# Reshaping a nanobody against a LytTR-type domain

A phenylalanine on a strand of the target marked this site, offering both an aromatic ring to pack against and a backbone to hydrogen-bond with. The target was the HTH LytTR-type domain-containing protein of Filimonas zeae, possibly just one domain of it. Every structure and binding change here came from computer prediction, with nothing measured at the bench.

Target sequence: MLIEGGKIYSTVITTTESILIRKPLTQLHQTVGYVQFCRVHTAYVVSLDHIVFFTAELINLGSREVPIGRTYREAFYKRITFLGE

Starting nanobody: EVQLVESGGGLVQPGGSLRLSCAASGFTVSDYEIAWFRQAPGKEREGVSGINTDFRLTYYADSVKGRFTISSDNAKNTVYLQMNSLRPEDTAVYYCARLKVGGFSRGREEVYDYWGKGTLVTVSS

Predicted starting complex, target first:
Amino acid sequence: MLIEGGKIYSTVITTTESILIRKPLTQLHQTVGYVQFCRVHTAYVVSLDHIVFFTAELINLGSREVPIGRTYREAFYKRITFLGE
Amino acid sequence: EVQLVESGGGLVQPGGSLRLSCAASGFTVSDYEIAWFRQAPGKEREGVSGINTDFRLTYYADSVKGRFTISSDNAKNTVYLQMNSLRPEDTAVYYCARLKVGGFSRGREEVYDYWGKGTLVTVSS
Repeated sequence: MLIEGGKIYSTVITTTESILIRKPLTQLHQTVGYVQFCRVHTAYVVSLDHIVFFTAELINLGSREVPIGRTYREAFYKRITFLGE
Repeated sequence: EVQLVESGGGLVQPGGSLRLSCAASGFTVSDYEIAWFRQAPGKEREGVSGINTDFRLTYYADSVKGRFTISSDNAKNTVYLQMNSLRPEDTAVYYCARLKVGGFSRGREEVYDYWGKGTLVTVSS
């Protein structure tokens, strides 16, 4: 599961559908509020449970890859470190 | 030639300790995630712990947290798994493996491209 979004609209992308929501990405992320979601780019929130692997620049979710924004990298790494706890 | 060689397995009583070593050759261990997997008889192979020192990331399976510690000696190109407070359910063949890209994964077996032959750990009275 992936949330792609911008200033006005966000799209929740599942394996079977895409759902358009009239909410900015930041607001939708806060509304969903689950610990498994992590903002990784200005345009992307990913489900940590669906990450297959990541590099310094990319997150692989299986069928999709998304970029890691430079300013989001440190916070993302901290989330990955705590997931195994 | 890329190689991973495990050592340090053996027979130990419950509550005991062992340290496993994964000696790497043909690549620099700090550039990749090195992970430990284990496979008990009749079970699927499962991720135990992983480390990538360039990313400064580690992970542990819930079943081993607080008991196992992964570490790296980059000068020796070797990764260690310190196993304390061992239980009979820790009995398995332990493998080390390298992630196929310079990155990190949380023990998803299909994304590791080089594997050691394994070292047996038996925890029994």

Residues are numbered sequentially along each chain, not by an antibody scheme, and all swaps were in the binder.

That ring was the target's Phe54. In the starting model, the binder's CDR2 residues Phe55 and Leu57 packed against it and the target's helical Tyr77. CDR3 followed the target's strand from Val52 to Phe54, while framework Lys65 reached the target's tail.

## Gly102 to Ala, Phe104 to Met, Ser105 to Asn

Alanine in place of Gly102, methionine in place of Phe104 and asparagine in place of Ser105 were together predicted to be harmful. In CDR3, Phe104 had paired backbones with the target's Phe54, and Ser105 had hydrogen-bonded to the target's Val52 backbone. The variant could not be placed reliably, perhaps because this pairing was disturbed.

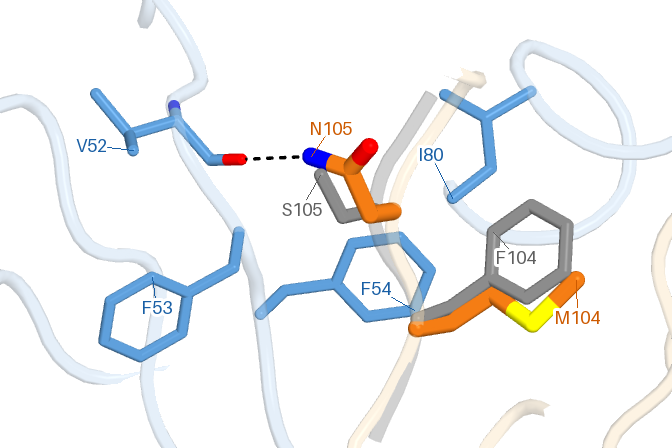
Met104 and Asn105 near the target's Val52, Phe53 and Phe54, with old side chains gray, new ones orange and target residues blue. Here and below, any dashes link polar atoms that lie close in one sampled model; only those that persist from model to model count as bonds in the text.

## Gly102 to Arg

Arginine in place of Gly102 was expected to help, and was kept. Glycine had grazed the target's Thr55, and arginine merely brushed Ala56 as well, too little to explain the gain.

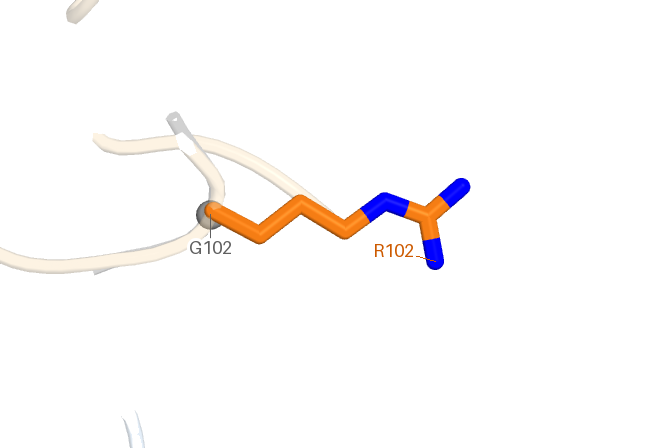
Arginine in place of Gly102, with no target residue close enough to draw.

## Tyr59 to Phe, Phe104 to Val, Arg106 to Val

A variant with phenylalanine in place of Tyr59 and valines in place of Phe104 and Arg106 was predicted to be damaging. Its position on the target was uncertain. Tyr59 had lacked steady contacts, so likelier causes were losing Phe104's ring, which had packed on the target's Phe54 and Ile80, or Arg106's hydrogen bond to the target's Leu48 backbone.

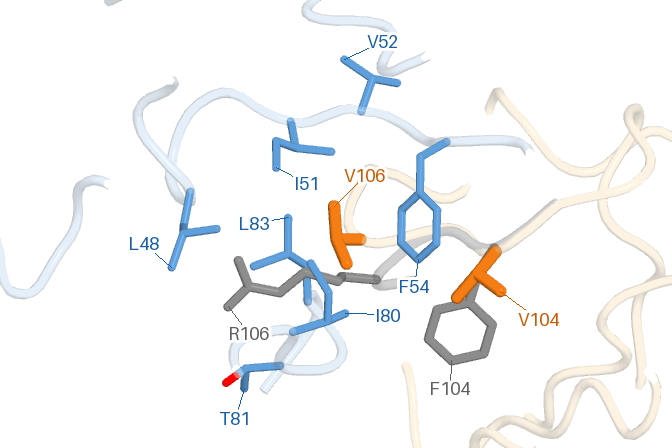
Val104 and Val106 with the target's Leu48, Phe54, Ile80 and Leu83.

## Leu57 to Phe

Phenylalanine in place of Leu57 was predicted to be harmless, but no improvement. The ring retained the target's Phe54 and Tyr77 and added Ile80 and Thr81, while the binder's Phe104 lost Ile80, possibly an even trade. Leucine stayed.

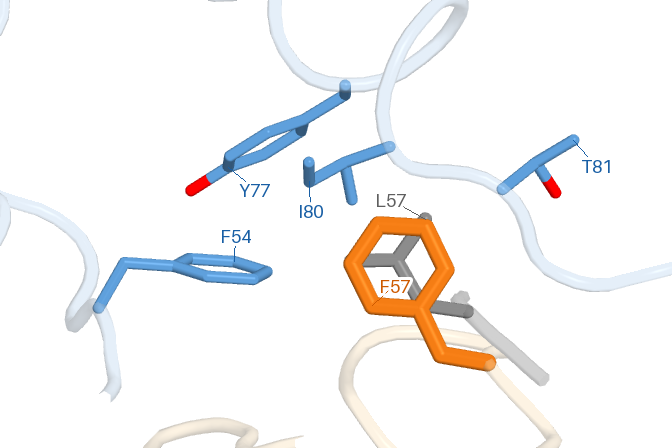
Phenylalanine in place of Leu57, beside the target's Phe54, Tyr77, Ile80 and Thr81.

## Thr58 to Ser

Serine in place of Thr58 was expected to make little difference and was not adopted. This CDR2 threonine had only skimmed the target's Thr81 and Glu85, so losing those touches apparently cost little.

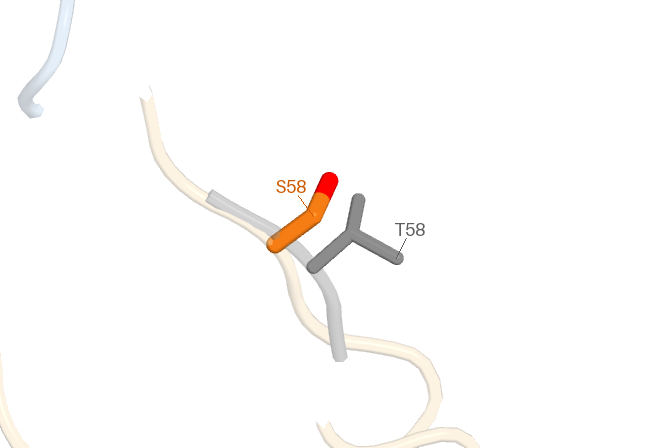
Serine in place of Thr58, with no target residue near enough to show.

## Arg102 to Gln, Arg106 to Leu

Glutamine in place of Arg102 with leucine in place of Arg106 was predicted to be advantageous, and both were carried forward. Gln102 just brushed the target's Thr55. Leu106 gave up the hydrogen bond to the target's Leu48 and lightly met Ile80 and Leu83, while the binder's Leu57 gained packing on the target's Ile80 and Thr81. Leucine plausibly suited this greasy helix surface, though neither swap was isolated.

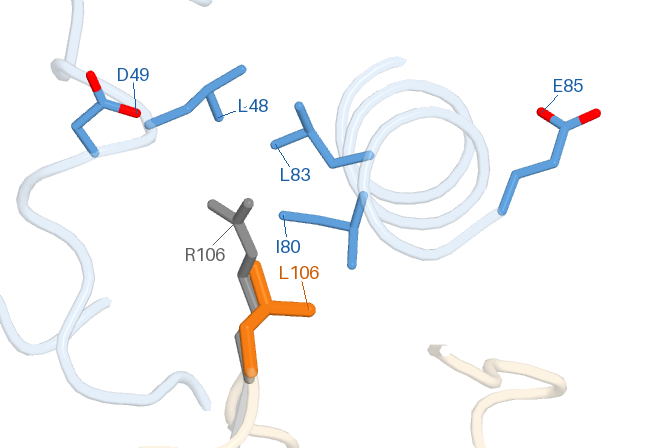
Leucine in place of Arg106, near the target's Leu48, Ile80 and Leu83.

## Val111 to Ala

Alanine in place of Val111 was predicted to be helpful and joined the best design so far. Valine had scarcely reached the target's Val52 and Phe53, yet alanine packed on both, and the binder's Glu110 also settled onto Val52. The smaller side chain probably let CDR3 lie closer to the strand.

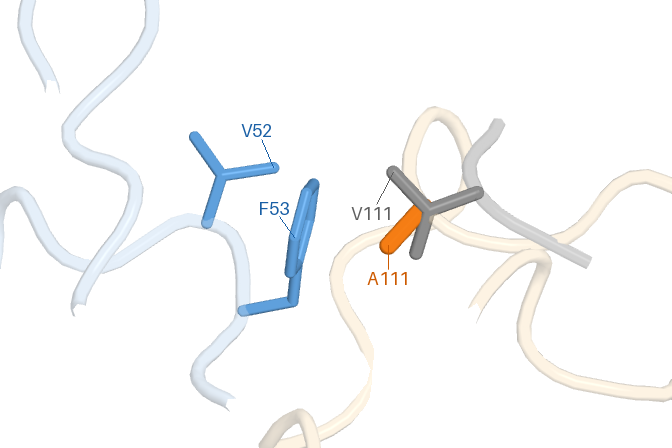
Alanine in place of Val111, with the target's Val52 and Phe53.

## Tyr59 to Gln, Gly103 to Asp

Glutamine in place of Tyr59 and aspartate in place of Gly103 were expected to hurt badly. No dependable binding arrangement emerged. Tyr59 had by now packed on the target's Gly84, and Gly103 had lain lightly against the target's Phe54 and Thr55. Either losing the ring or crowding the strand with a charge could have been responsible.

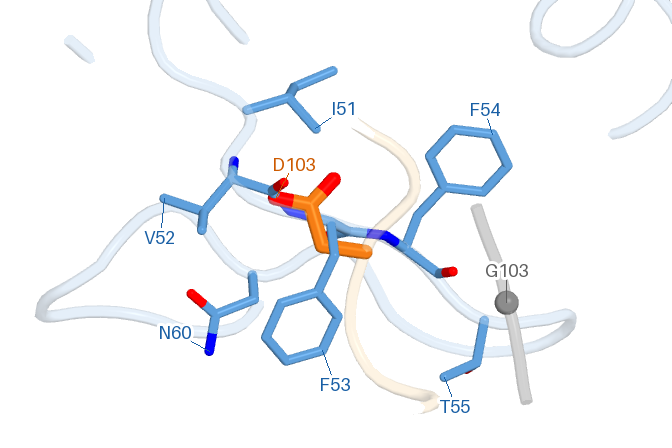
Aspartate in place of Gly103, laid onto the earlier design's pose near the target's Phe53, Phe54 and Thr55.

## Glu33 to Ser, Asp54 to Gly, Leu57 to Phe

Serine in place of Glu33, glycine in place of Asp54 and phenylalanine in place of Leu57 were predicted to be helpful, and all were kept. Binder positions 33, in CDR1, and 54, in CDR2, made no steady contact before or after. Phe57 added the target's Tyr77 to leucine's partners, Phe54 and Ile80, although the binder's Val101 lost Thr55 and Phe104 lost Ile80. Phe57 alone had earlier been neutral, so removing the acids, or the intervening swaps, may have mattered.

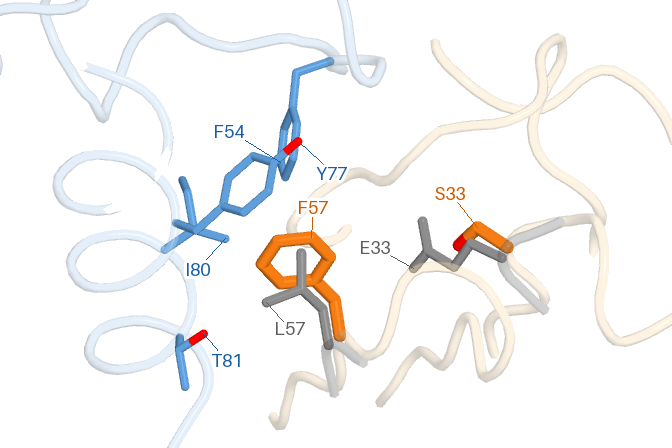
Phe57 and Ser33 replacing leucine and glutamate, shown with the target's Phe54, Tyr77 and Ile80.

## Gly54 to Lys, Phe57 to Leu, Gln102 to Arg

Lysine in place of Gly54, leucine in place of Phe57 and arginine in place of Gln102 were predicted to be very damaging. Lys54 found no steady partner, and Arg102 only grazed the target's Thr55. Leu57 held the target's Phe54 but traded Tyr77 and Ile80 for Thr81. Since Leu57 and Arg102 had both served earlier, the lysine or the combination may have been at fault.

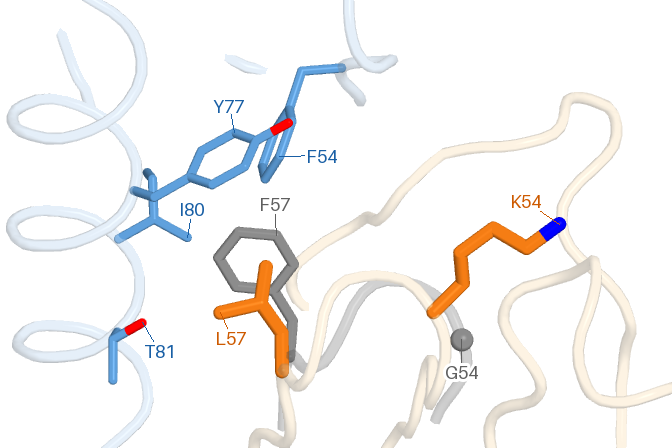
Leu57 and Lys54 replacing phenylalanine and glycine, shown with the target's Phe54, Tyr77, Ile80 and Thr81.

## Phe57 to Ile, Tyr59 to Arg

Isoleucine in place of Phe57 plus arginine in place of Tyr59 was expected to hurt severely. The prediction could not settle on a complex. CDR2 had given up two rings at once, one against the target's Phe54, Tyr77 and Ile80 and one against Gly84, so their effects could not be separated.

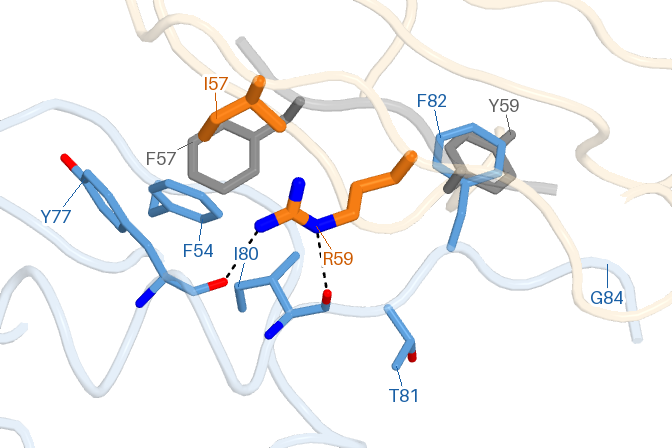
Ile57 and Arg59 near the target's Phe54, Tyr77, Ile80 and Gly84.

## Phe55 to Tyr, Phe104 to Met

With tyrosine in place of Phe55 and methionine in place of Phe104, the change was predicted to be very harmful. Met104 preserved the backbone bond and packing with the target's Phe54. Tyr55, however, lost steady contact with the target's Phe54, Thr55, Ala56 and Tyr77, and the binder's Phe57 came away from both target rings. This suggested, without proving, that the added hydroxyl fitted poorly.

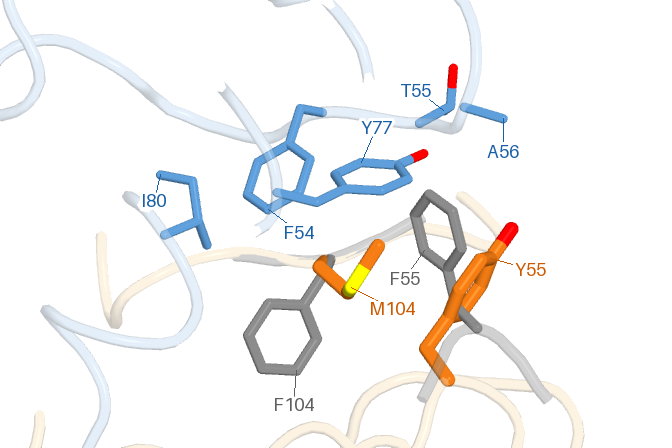
Tyr55 and Met104 with the target's Phe54, Thr55, Ala56 and Tyr77.

## Leu99 to Trp

Tryptophan in place of Leu99 was by itself predicted to be highly damaging. Leucine, near the start of CDR3, had packed on the target's Phe53. The variant had no trustworthy placement, probably because the double ring was too bulky there.

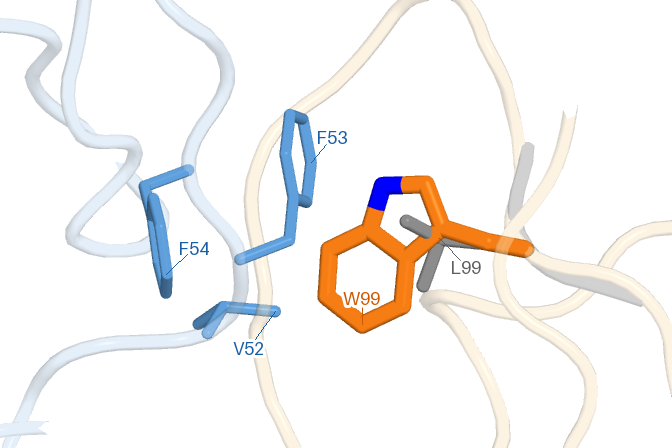
Tryptophan in place of Leu99, laid onto the earlier design's pose by the target's Val52, Phe53 and Phe54.

## Val101 to Ile

Isoleucine in place of Val101 was expected to hurt. It kept valine's packing on the target's Phe53 and added Thr55, so the contacts did not explain the loss. Touching more of the target did not guarantee a better prediction.

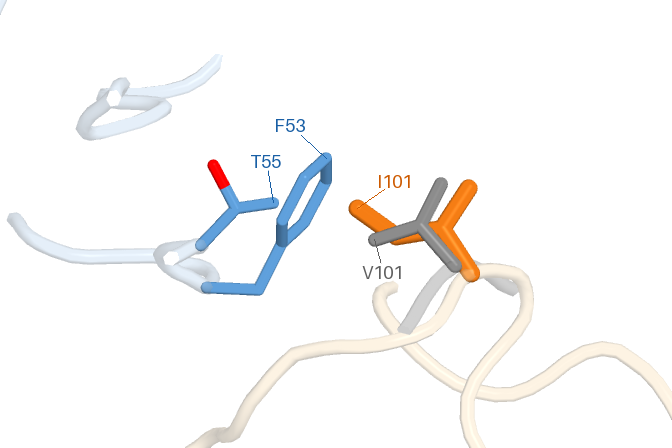
Isoleucine in place of Val101, beside the target's Phe53 and Thr55.

## Phe55 to Tyr, Phe57 to Ile

Tyrosine in place of Phe55 alongside isoleucine in place of Phe57 was predicted to be severely harmful. Both phenylalanines had packed on the target's Phe54 and Tyr77, and without them the docking became uncertain. Adding a polar group and removing a flat ring may each have disrupted that cluster.

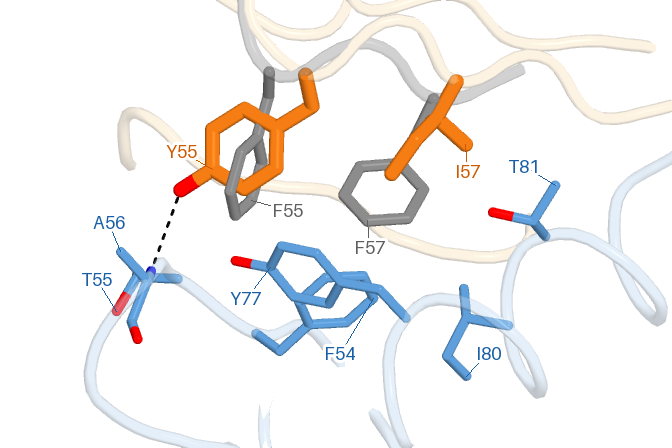
Tyr55 and Ile57 near the target's Phe54, Ala56, Tyr77 and Ile80.

## Tyr59 to Ser, Phe104 to Arg, Glu110 to Phe

Serine in place of Tyr59, arginine in place of Phe104 and phenylalanine in place of Glu110 were expected to hurt greatly. The old residues had packed on the target's Gly84, Phe54 and Val52, respectively, and the model could not locate the variant with confidence. A charge on the hydrophobic strand was one plausible cause among several.

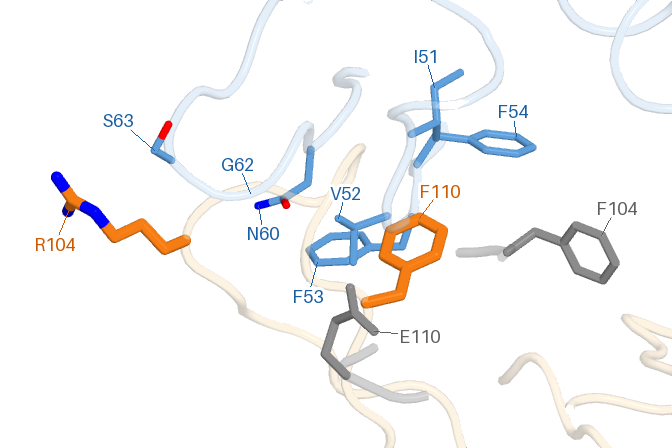
Arg104 and Phe110 laid onto the earlier design's pose near the target's Val52, Phe53 and Phe54.

## Phe57 to Val, Val101 to Ala, Gly103 to Asp

Valine in place of Phe57, alanine in place of Val101 and aspartate in place of Gly103 were predicted to be very damaging. No convincing complex resulted. The swaps shrank side chains that had covered the target's Phe53, Phe54 and Tyr77 and put a charge beside the strand, any of which might have contributed.

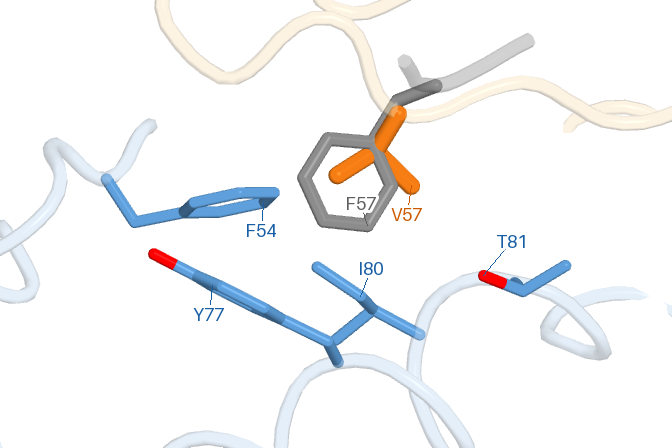
Valine in place of Phe57, with the target's Phe54, Tyr77, Ile80 and Thr81.

## What the target wanted

The best design overall carried Ser33, Gly54, Phe57, Gln102, Leu106 and Ala111. It was predicted to be far better than the start, with a moderately confident interface.

Final nanobody: EVQLVESGGGLVQPGGSLRLSCAASGFTVSDYSIAWFRQAPGKEREGVSGINTGFRFTYYADSVKGRFTISSDNAKNTVYLQMNSLRPEDTAVYYCARLKVQGFSLGREEAYDYWGKGTLVTVSS

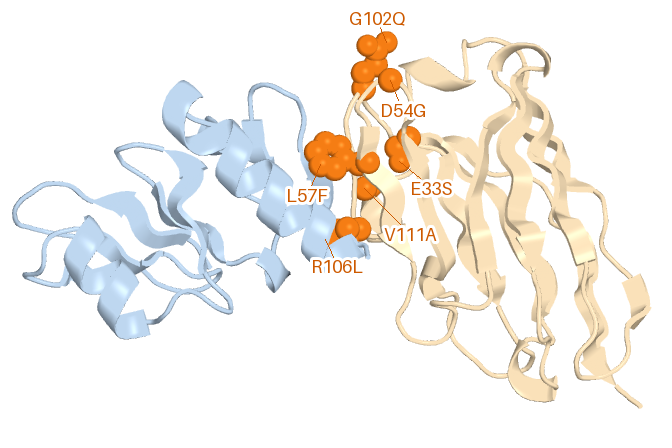
The final complex, with the target pale blue, the binder pale orange and side chains differing from the start as orange spheres.

The predictions favored hydrophobic packing around a hydrogen-bonded strand. The binder's Phe55 and Phe57 covered the target's Phe54 and Tyr77, while Leu106 met the target's Ile80 and Leu83. Around the target's Val52 and Phe53, modest side chains suited the binder best: Leu99, Val101 and the small Ala111.

Hydrogen bonds ran to the target's backbone, from the binder's Phe104 to Phe54, Ser105 to Val52, and Arg108 to Asp49 and Ile51. At the target's tail, the binder's Tyr59 packed on Gly84, Tyr60 paired backbones with it, and Lys65 bonded to Glu85.

The clearest things to avoid were tryptophan at binder position 99 and isoleucine at 101, each tested alone. On weaker evidence from combined swaps, the predictions also disfavored tyrosine at 55, isoleucine or valine at 57, aspartate at 103, and replacing Tyr59 or Phe104.